# Shaping a minibinder's interface with YbeY

The minibinder covered a mixed surface on endoribonuclease YbeY from Acidobacteriota: strands bearing hydrophobic side chains and an aspartate, a helix with aromatic residues, and neighbouring loops.

Target sequence: MLLLNRQRTTRADWDLVRRFLRRLSAELAPSGFSVCLLSDRGIRRYNKQFRGVDQPTDVLSFPVGGPRTGKREYLGDILISVETARDNAGRFGLRLEEELQVLALHGVLHLLGYDHERDHGEMARLERRWTRRLGLPQSLTERARSSR

Starting binder, 72 residues: FLKELKEFGKKVIKIKTTDDPEVFLIFRLDAKAYAAKLLRKVKNDPEKRKIVEDAKKYMEKAILKKQRELSQ

Computed backbone of the complex, before any changes:
């Protein structure tokens, strides 16, 4: 598991975030992943290139390719906008570090092949289970449903 | 089209030749994003789309190989 911080717009307790990511890797994604922290401008560039959408977003997941059965060494990469995470944290009454942890969990589930738009609620159920297990305040999927 | 394939190939070479884990992350992100952009550009041309899909699979194999090398 690698955490790369490529933004200076927002400060947070990066040691706390790194400790959570190590736990997330050990418990849910032992084959490994990385997280790259970006500004809104930084993630907008990747979002435009990867999805064709010229907007910032909170999280992007970049799987390496189709997984094979058994033990995998590497799942892919997760990009998080720390600026969008800060705005979200304010809107939902979370600390920034909690929001970053919520986004990282969501990103890992996508790297594992879950897709909440096509899975008849499977990702949402897994997200709730892991949210509780990891001590997080709420899941991204639950939050989106509640705020609508 | 040929210029874009050559540019994609250069990005894959950068992946294969780096030994720094943080530089490797940047290079694979750039390559994956470029591949996605190129696939959208050629989505309506089955022959070009196949060429890009094959190049993307080569990139994916190179990423996994480099990851295993750096993890040893």

Every structure and outcome here was a computer prediction, not a lab measurement.

The binder's second helix ran from target L2 and L4, past F62 and D77, to the target helix carrying Y46, Q49 and F50. Its third helix lay against target loop residues V64, E73 and Y74. Each candidate was made from the current lead, the best design so far, and compared with it. All substitutions were in the binder.

## The central patch and the flanking loop

The first candidate combined L29F and A33V in the second helix. In summary, the prediction was a large setback. Binder L29 had rested on target C36, Y46, F62, D77 and L79, and binder A33 on target Y46 and Q49. With both enlarged, the binder could not be placed reliably. Crowding was a plausible cause, though either substitution could have been responsible.

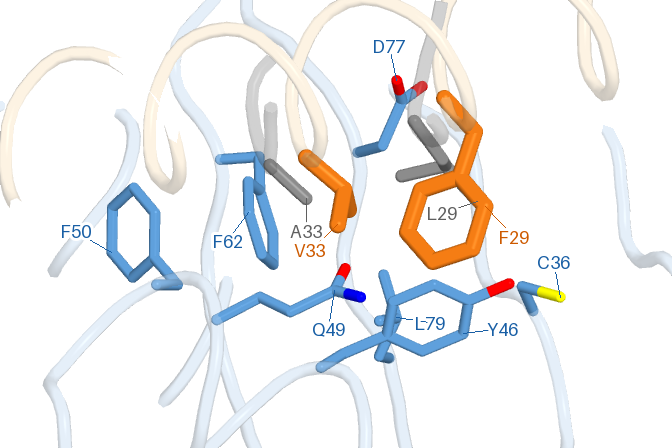
L29F and A33V near target Y46, Q49, F62 and L79, with old side chains gray, new ones orange and target residues blue. Here and below, any dashes link polar atoms that lie close in one sampled model; a bond that most other predictions lack is treated as absent in the text.

L64W and R68K, in the third helix, were likely neutral for binding relative to the current lead. Binder L64 had touched target V64 and Y74, and binder R68 had touched target E73. Neither replacement held a steady contact, while binder K32 and E60 shifted to neighbouring target residues. The loop seemed to tolerate some rearrangement, but the pair was not kept.

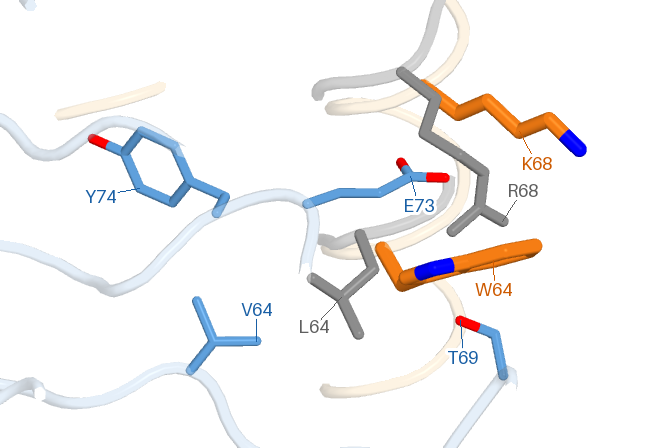
L64W and R68K beside target V64, E73 and Y74.

For A33P with E60S, the model predicted greatly impaired binding. Binder A33 had met the target helix and binder E60 had met target V64, but no dependable arrangement emerged afterwards. Proline lacks the backbone hydrogen that a helix needs, so it may have distorted the binder's main contact helix.

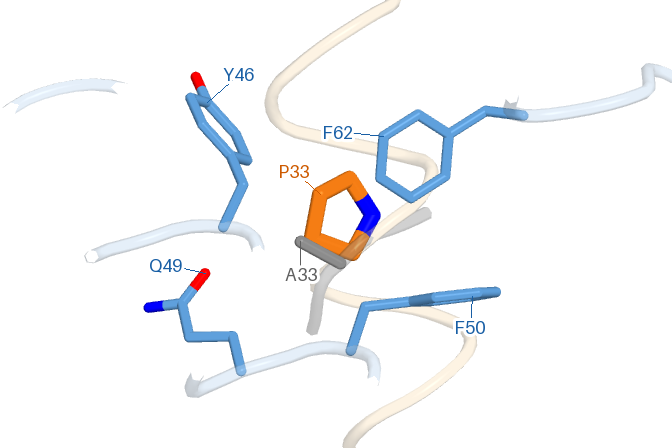
A33P near target Y46, Q49, F50 and F62.

## Along the second helix

According to the model, K10G with A36G likely diminished binding sharply. Binder position 10, in the first helix, had no regular target contact before or after. Position 36 lost its packing against target F50, and binder L25 came away from target L2 and L4. Glycine tends to loosen helices, which may have mattered here, but the loss could not be assigned to either substitution.

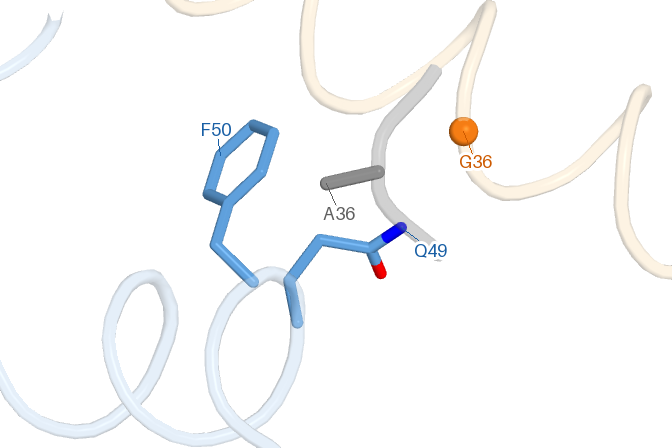
A36G beside target Q49 and F50.

With I26Q and K37H in place, binding was expected to be much poorer. Binder I26 had packed against target L4 and R6, whereas glutamine offered only a hydrogen bond to R6. Binder H37 retained the backbone hydrogen bond to target Q49 and added packing there. The new contacts may have been poor compensation for losing hydrophobic cover over target L4.

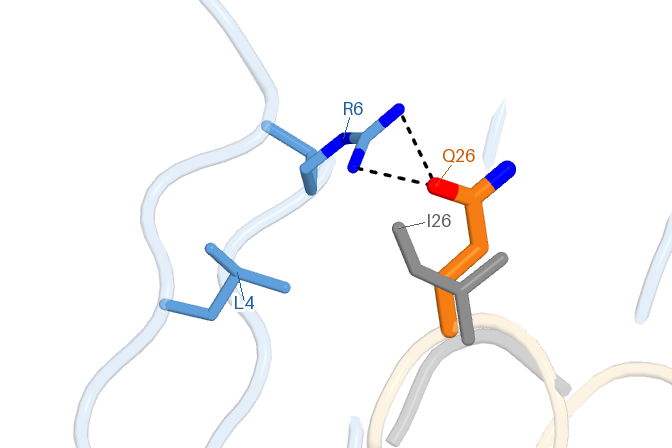
I26Q next to target L4 and R6.

The computed verdict on P21M with R40N was a major setback. Binder position 21 only grazed target L2 in either form. Binder R40, however, had hydrogen-bonded to the backbone of target K48, Q49 and F50 and leaned on R51 and G52, and asparagine kept none of this. Arginine suits the exposed carbonyls at the end of a helix, and asparagine was probably too short to reach them.

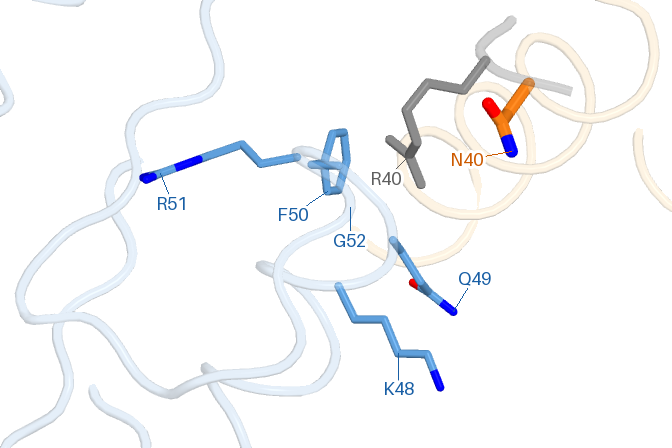
R40N near target K48, Q49, F50, R51 and G52.

Relative to the current lead, E22L with E60V was predicted to be highly detrimental to binding. Binder position 22 added target L2 to its contact with L4, position 60 stayed on target V64, and binder L29 lost target C36. These small shifts did not explain so large a decline, although removing two negative charges from a lysine-rich binder may have contributed.

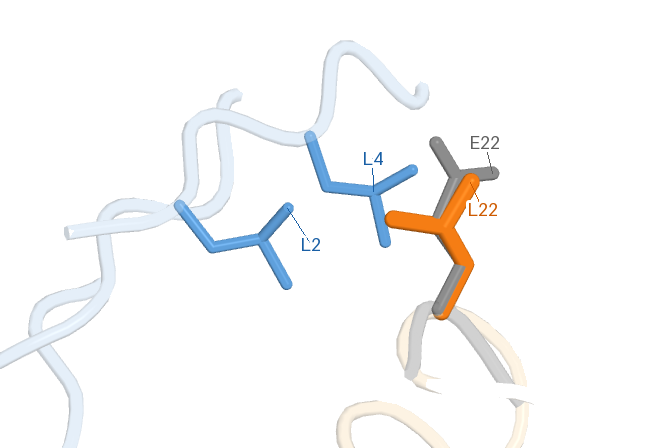
E22L beside target L2 and L4.

The model's output for R40H with L64F pointed to impaired binding. Binder H40 merely brushed target Q49 and F50, without arginine's hydrogen bonds. Position 64 traded target V64 and Y74 for E73, and binder E60 and I63 also left target V64. The result again suggested a need for reach at position 40, though the changes at the loop could have shared the blame.

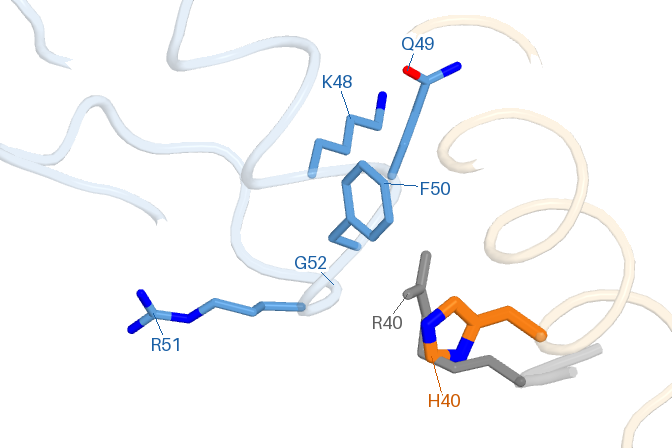
R40H alongside target K48 through G52.

From what the model said, L25I with K37N likely diminished binding. Binder position 25 kept target L2, L4 and S34 but lost D77, perhaps because isoleucine branches closer to the backbone than leucine. Binder N37 preserved the backbone hydrogen bond to target Q49 and also packed against it, while binder R40 lost its contact with target R51.

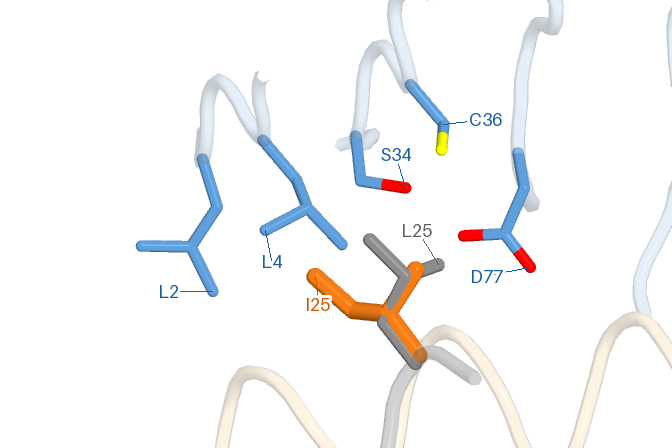
L25I among target L2, L4, S34, C36 and D77.

## On and around the contact face

With F24N and K48R made in the binder, binding was predicted to be better. Neither position, in the second and third helices respectively, touched the target steadily before or after. Elsewhere, binder L29 lost target C36 and binder R40 lost target R51, so the contacts did not explain the gain. An effect on the binder's own fold or surface was possible. This candidate became the current lead, and both substitutions were carried forward.

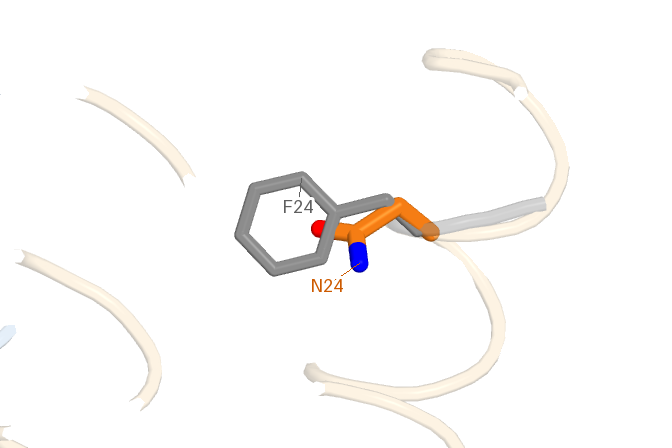
F24N in the binder, with no target residue close enough to be drawn.

E22I with A36F amounted to a large predicted setback. In the current lead, binder E22 touched target L2 and L4, while isoleucine reached only L4. Binder F36 packed on target F50, as alanine had, and binder A33 and R40 gained contacts nearby. The contacts gave no clear explanation, but an aromatic ring may have been too bulky at position 36.

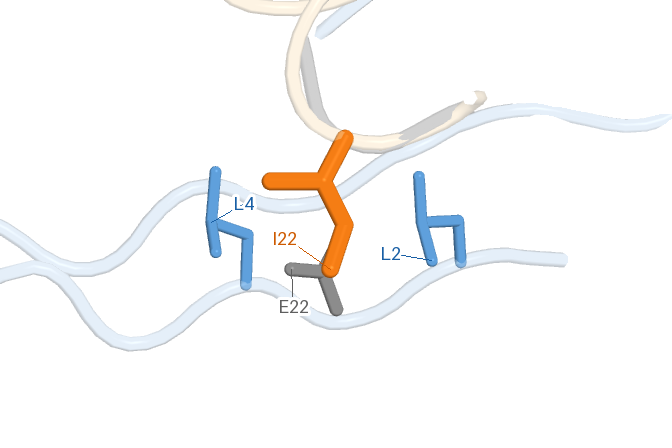
E22I next to target L2 and L4.

Against the current lead, A36S with R40L was expected to be detrimental to binding. Serine maintained the contact with target F50, but binder L40 lost the hydrogen bonds to the backbone of target K48, Q49 and F50, which a leucine side chain cannot make. Binder D30 also lost its hydrogen bond to target Y46. These polar losses were the likeliest explanation.

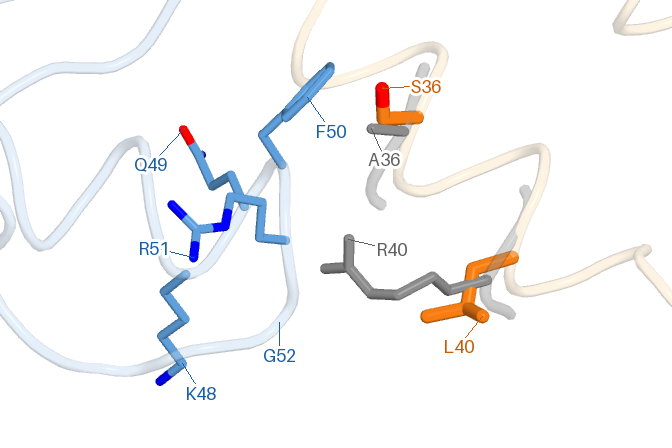
R40L and A36S near target K48, Q49 and F50.

For A33V with I63Y, the model returned severely impaired binding. Binder V33 added target Y46 to its contact with Q49. Binder Y63 kept target V64, reached Y74 and hydrogen-bonded to D77. Meanwhile, binder R28 lost packing on target Y74, binder L29 left target D77, and binder D30 lost its bond to target Y46. The larger side chains appeared to win contacts by displacing established ones.

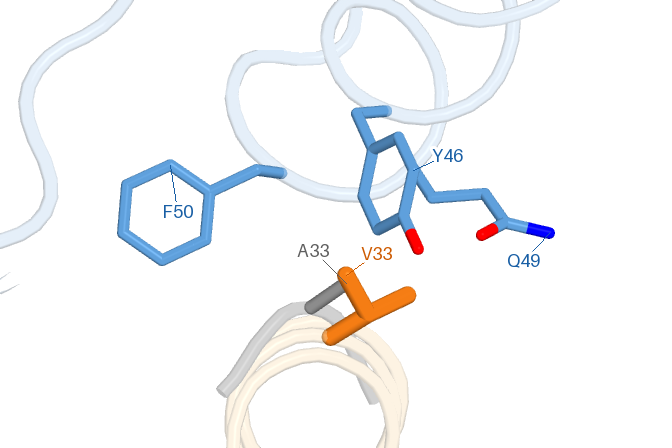
A33V beside target Y46, Q49 and F50.

## Around target D77 and the aromatic residues

In the model's view, R28K with L29R likely diminished binding greatly. Binder R28 had formed a salt bridge with target D77 and a hydrogen bond with target Y74, while binder L29 sat against target Y46, F62, D77 and L79. The candidate had no trustworthy bound position. Burying arginine's charge in a mostly hydrophobic patch was probably costly, even with an aspartate nearby.

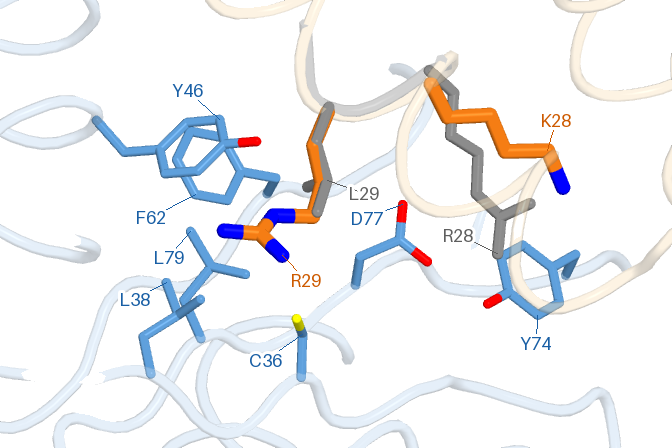
L29R and R28K laid onto the earlier design's pose, near target Y46, F62, Y74, D77 and L79.

Once L29I and A36G were made, binding was expected to be better. Binder I29 kept leucine's partners, target Y46, F62, D77 and L79, while G36 only skimmed target Q49 and F50, where alanine had packed on F50. Binder A33 gained target Y46 and F62. Binder R28 gained a hydrogen bond to target S34, losing its packing on target D77 but keeping the salt bridge.

The helix may have settled into a better fit. Because A36G had fared badly alongside K10G, glycine could not be called helpful by itself. Both substitutions were carried forward in the new current lead.

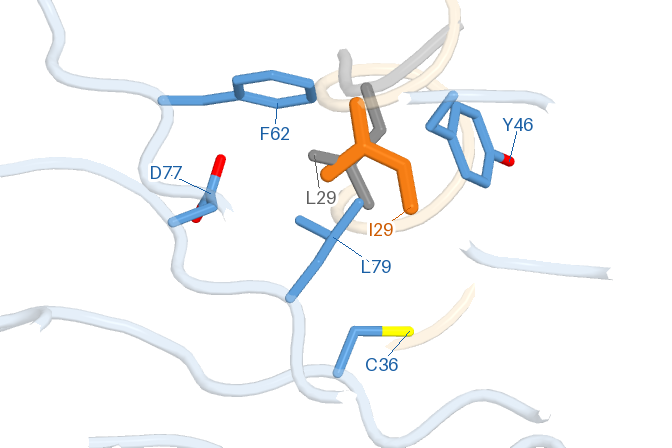
L29I among target C36, Y46, F62, D77 and L79.

The prediction for I26W with D30F was a severe setback. Binder I26 had lain against target L4 and R6, and binder D30 had hydrogen-bonded to target Y46. With aromatic rings at both positions, no convincing complex formed. The added bulk may have prevented the helix from seating, and phenylalanine could not replace the hydrogen bond.

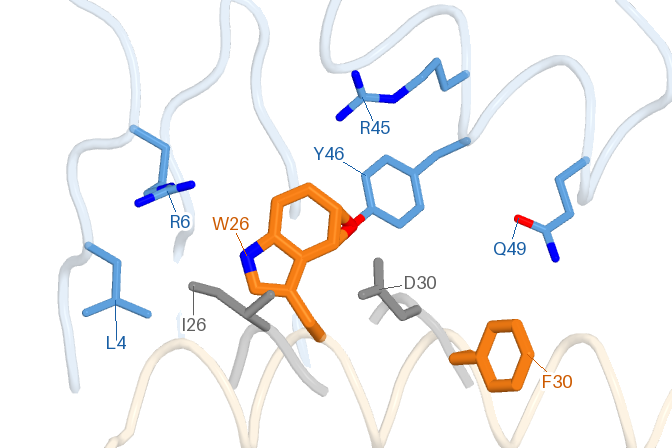
I26W and D30F near target L4, R6, R45, Y46 and Q49.

Compared with the current lead, G36T with L64T was predicted to be very detrimental to binding. Binder T36 turned a glancing contact with target F50 into packing, but binder A33 lost target F62 and binder K37 lost its backbone bond to target Q49. Threonine may have pushed the helices apart. Binder L64 had rested on target V64, E73 and Y74, whereas T64 hardly reached the first two.

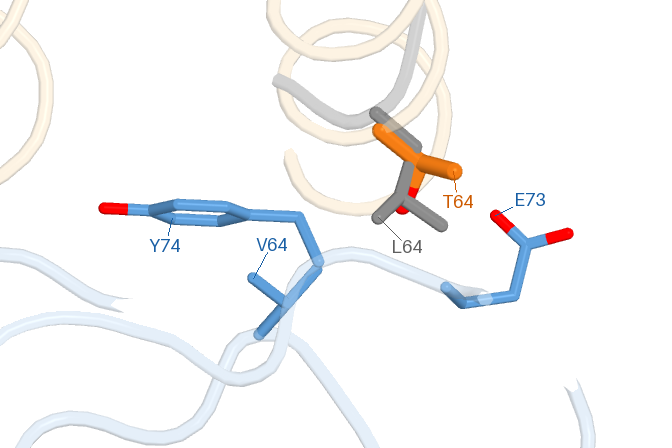
L64T beside target V64, E73 and Y74.

The modelled result for A33D with E60D was strongly impaired binding. Binder A33 had nestled among target Y46, Q49 and F62, while binder E60 touched target V64 and G65 and hydrogen-bonded to the G65 backbone. The candidate's placement was too uncertain to show new contacts. A charge at position 33 probably suited the aromatic surroundings poorly, and the shorter acid at 60 may have lacked reach.

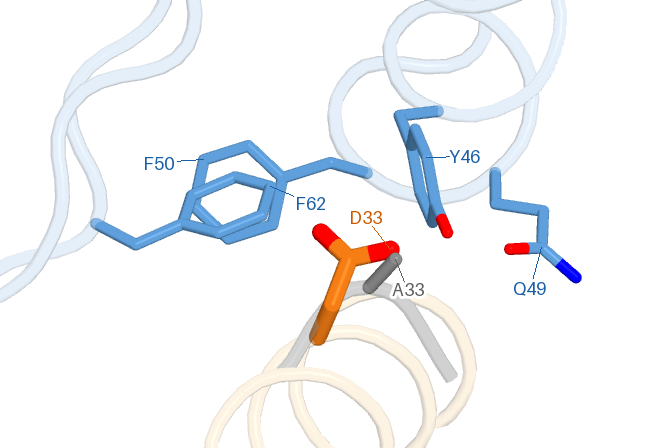
A33D laid onto the earlier design's pose, near target Y46, Q49, F50 and F62.

## The whole interface

The best design overall carried F24N, L29I, A36G and K48R. It was predicted to bind far better than the start, with a confidently modelled interface.

Final sequence: FLKELKEFGKKVIKIKTTDDPEVNLIFRIDAKAYAGKLLRKVKNDPERRKIVEDAKKYMEKAILKKQRELSQ

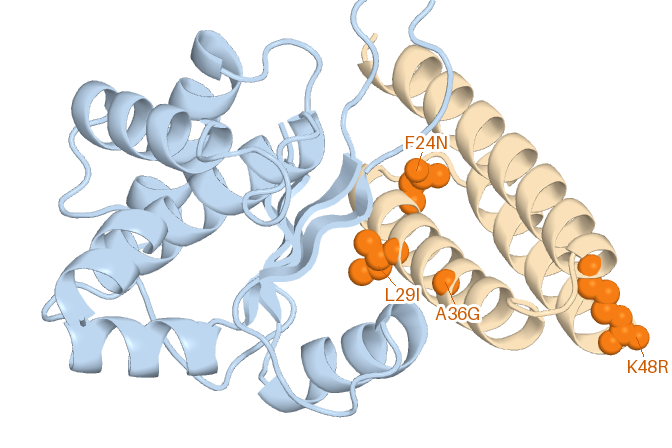
The final complex, with the target pale blue, the binder pale orange and side chains that differ from the start as orange spheres.

The predictions favored a closely fitting second helix with aliphatic side chains of moderate size: binder L25 and I26 over the strand bearing target L4, and binder I29 against target Y46, F62 and L79. Beside the target helix they favored small residues, with alanine at binder position 33 and, in company with I29, glycine at 36.

Polar contacts framed this core in the favored design. Binder R28 and K32 paired with target D77, binder D30 bonded to target Y46, and binder R40 reached the backbone at the end of the target helix. Binder E22 lay over target L2 and L4, while binder E60, L64 and Q67 covered the target loop, where some rearrangement was tolerated.

Since substitutions came in pairs, the preferences at single positions remained inferences. With that caution, the predictions argued against aromatic bulk or charge at binder position 29, replacing alanine at 33, side chains larger than alanine at 36, shortening R40, and giving up the glutamates at 22 and 60. They favored preserving the close fit and its polar partners over simply adding contacts.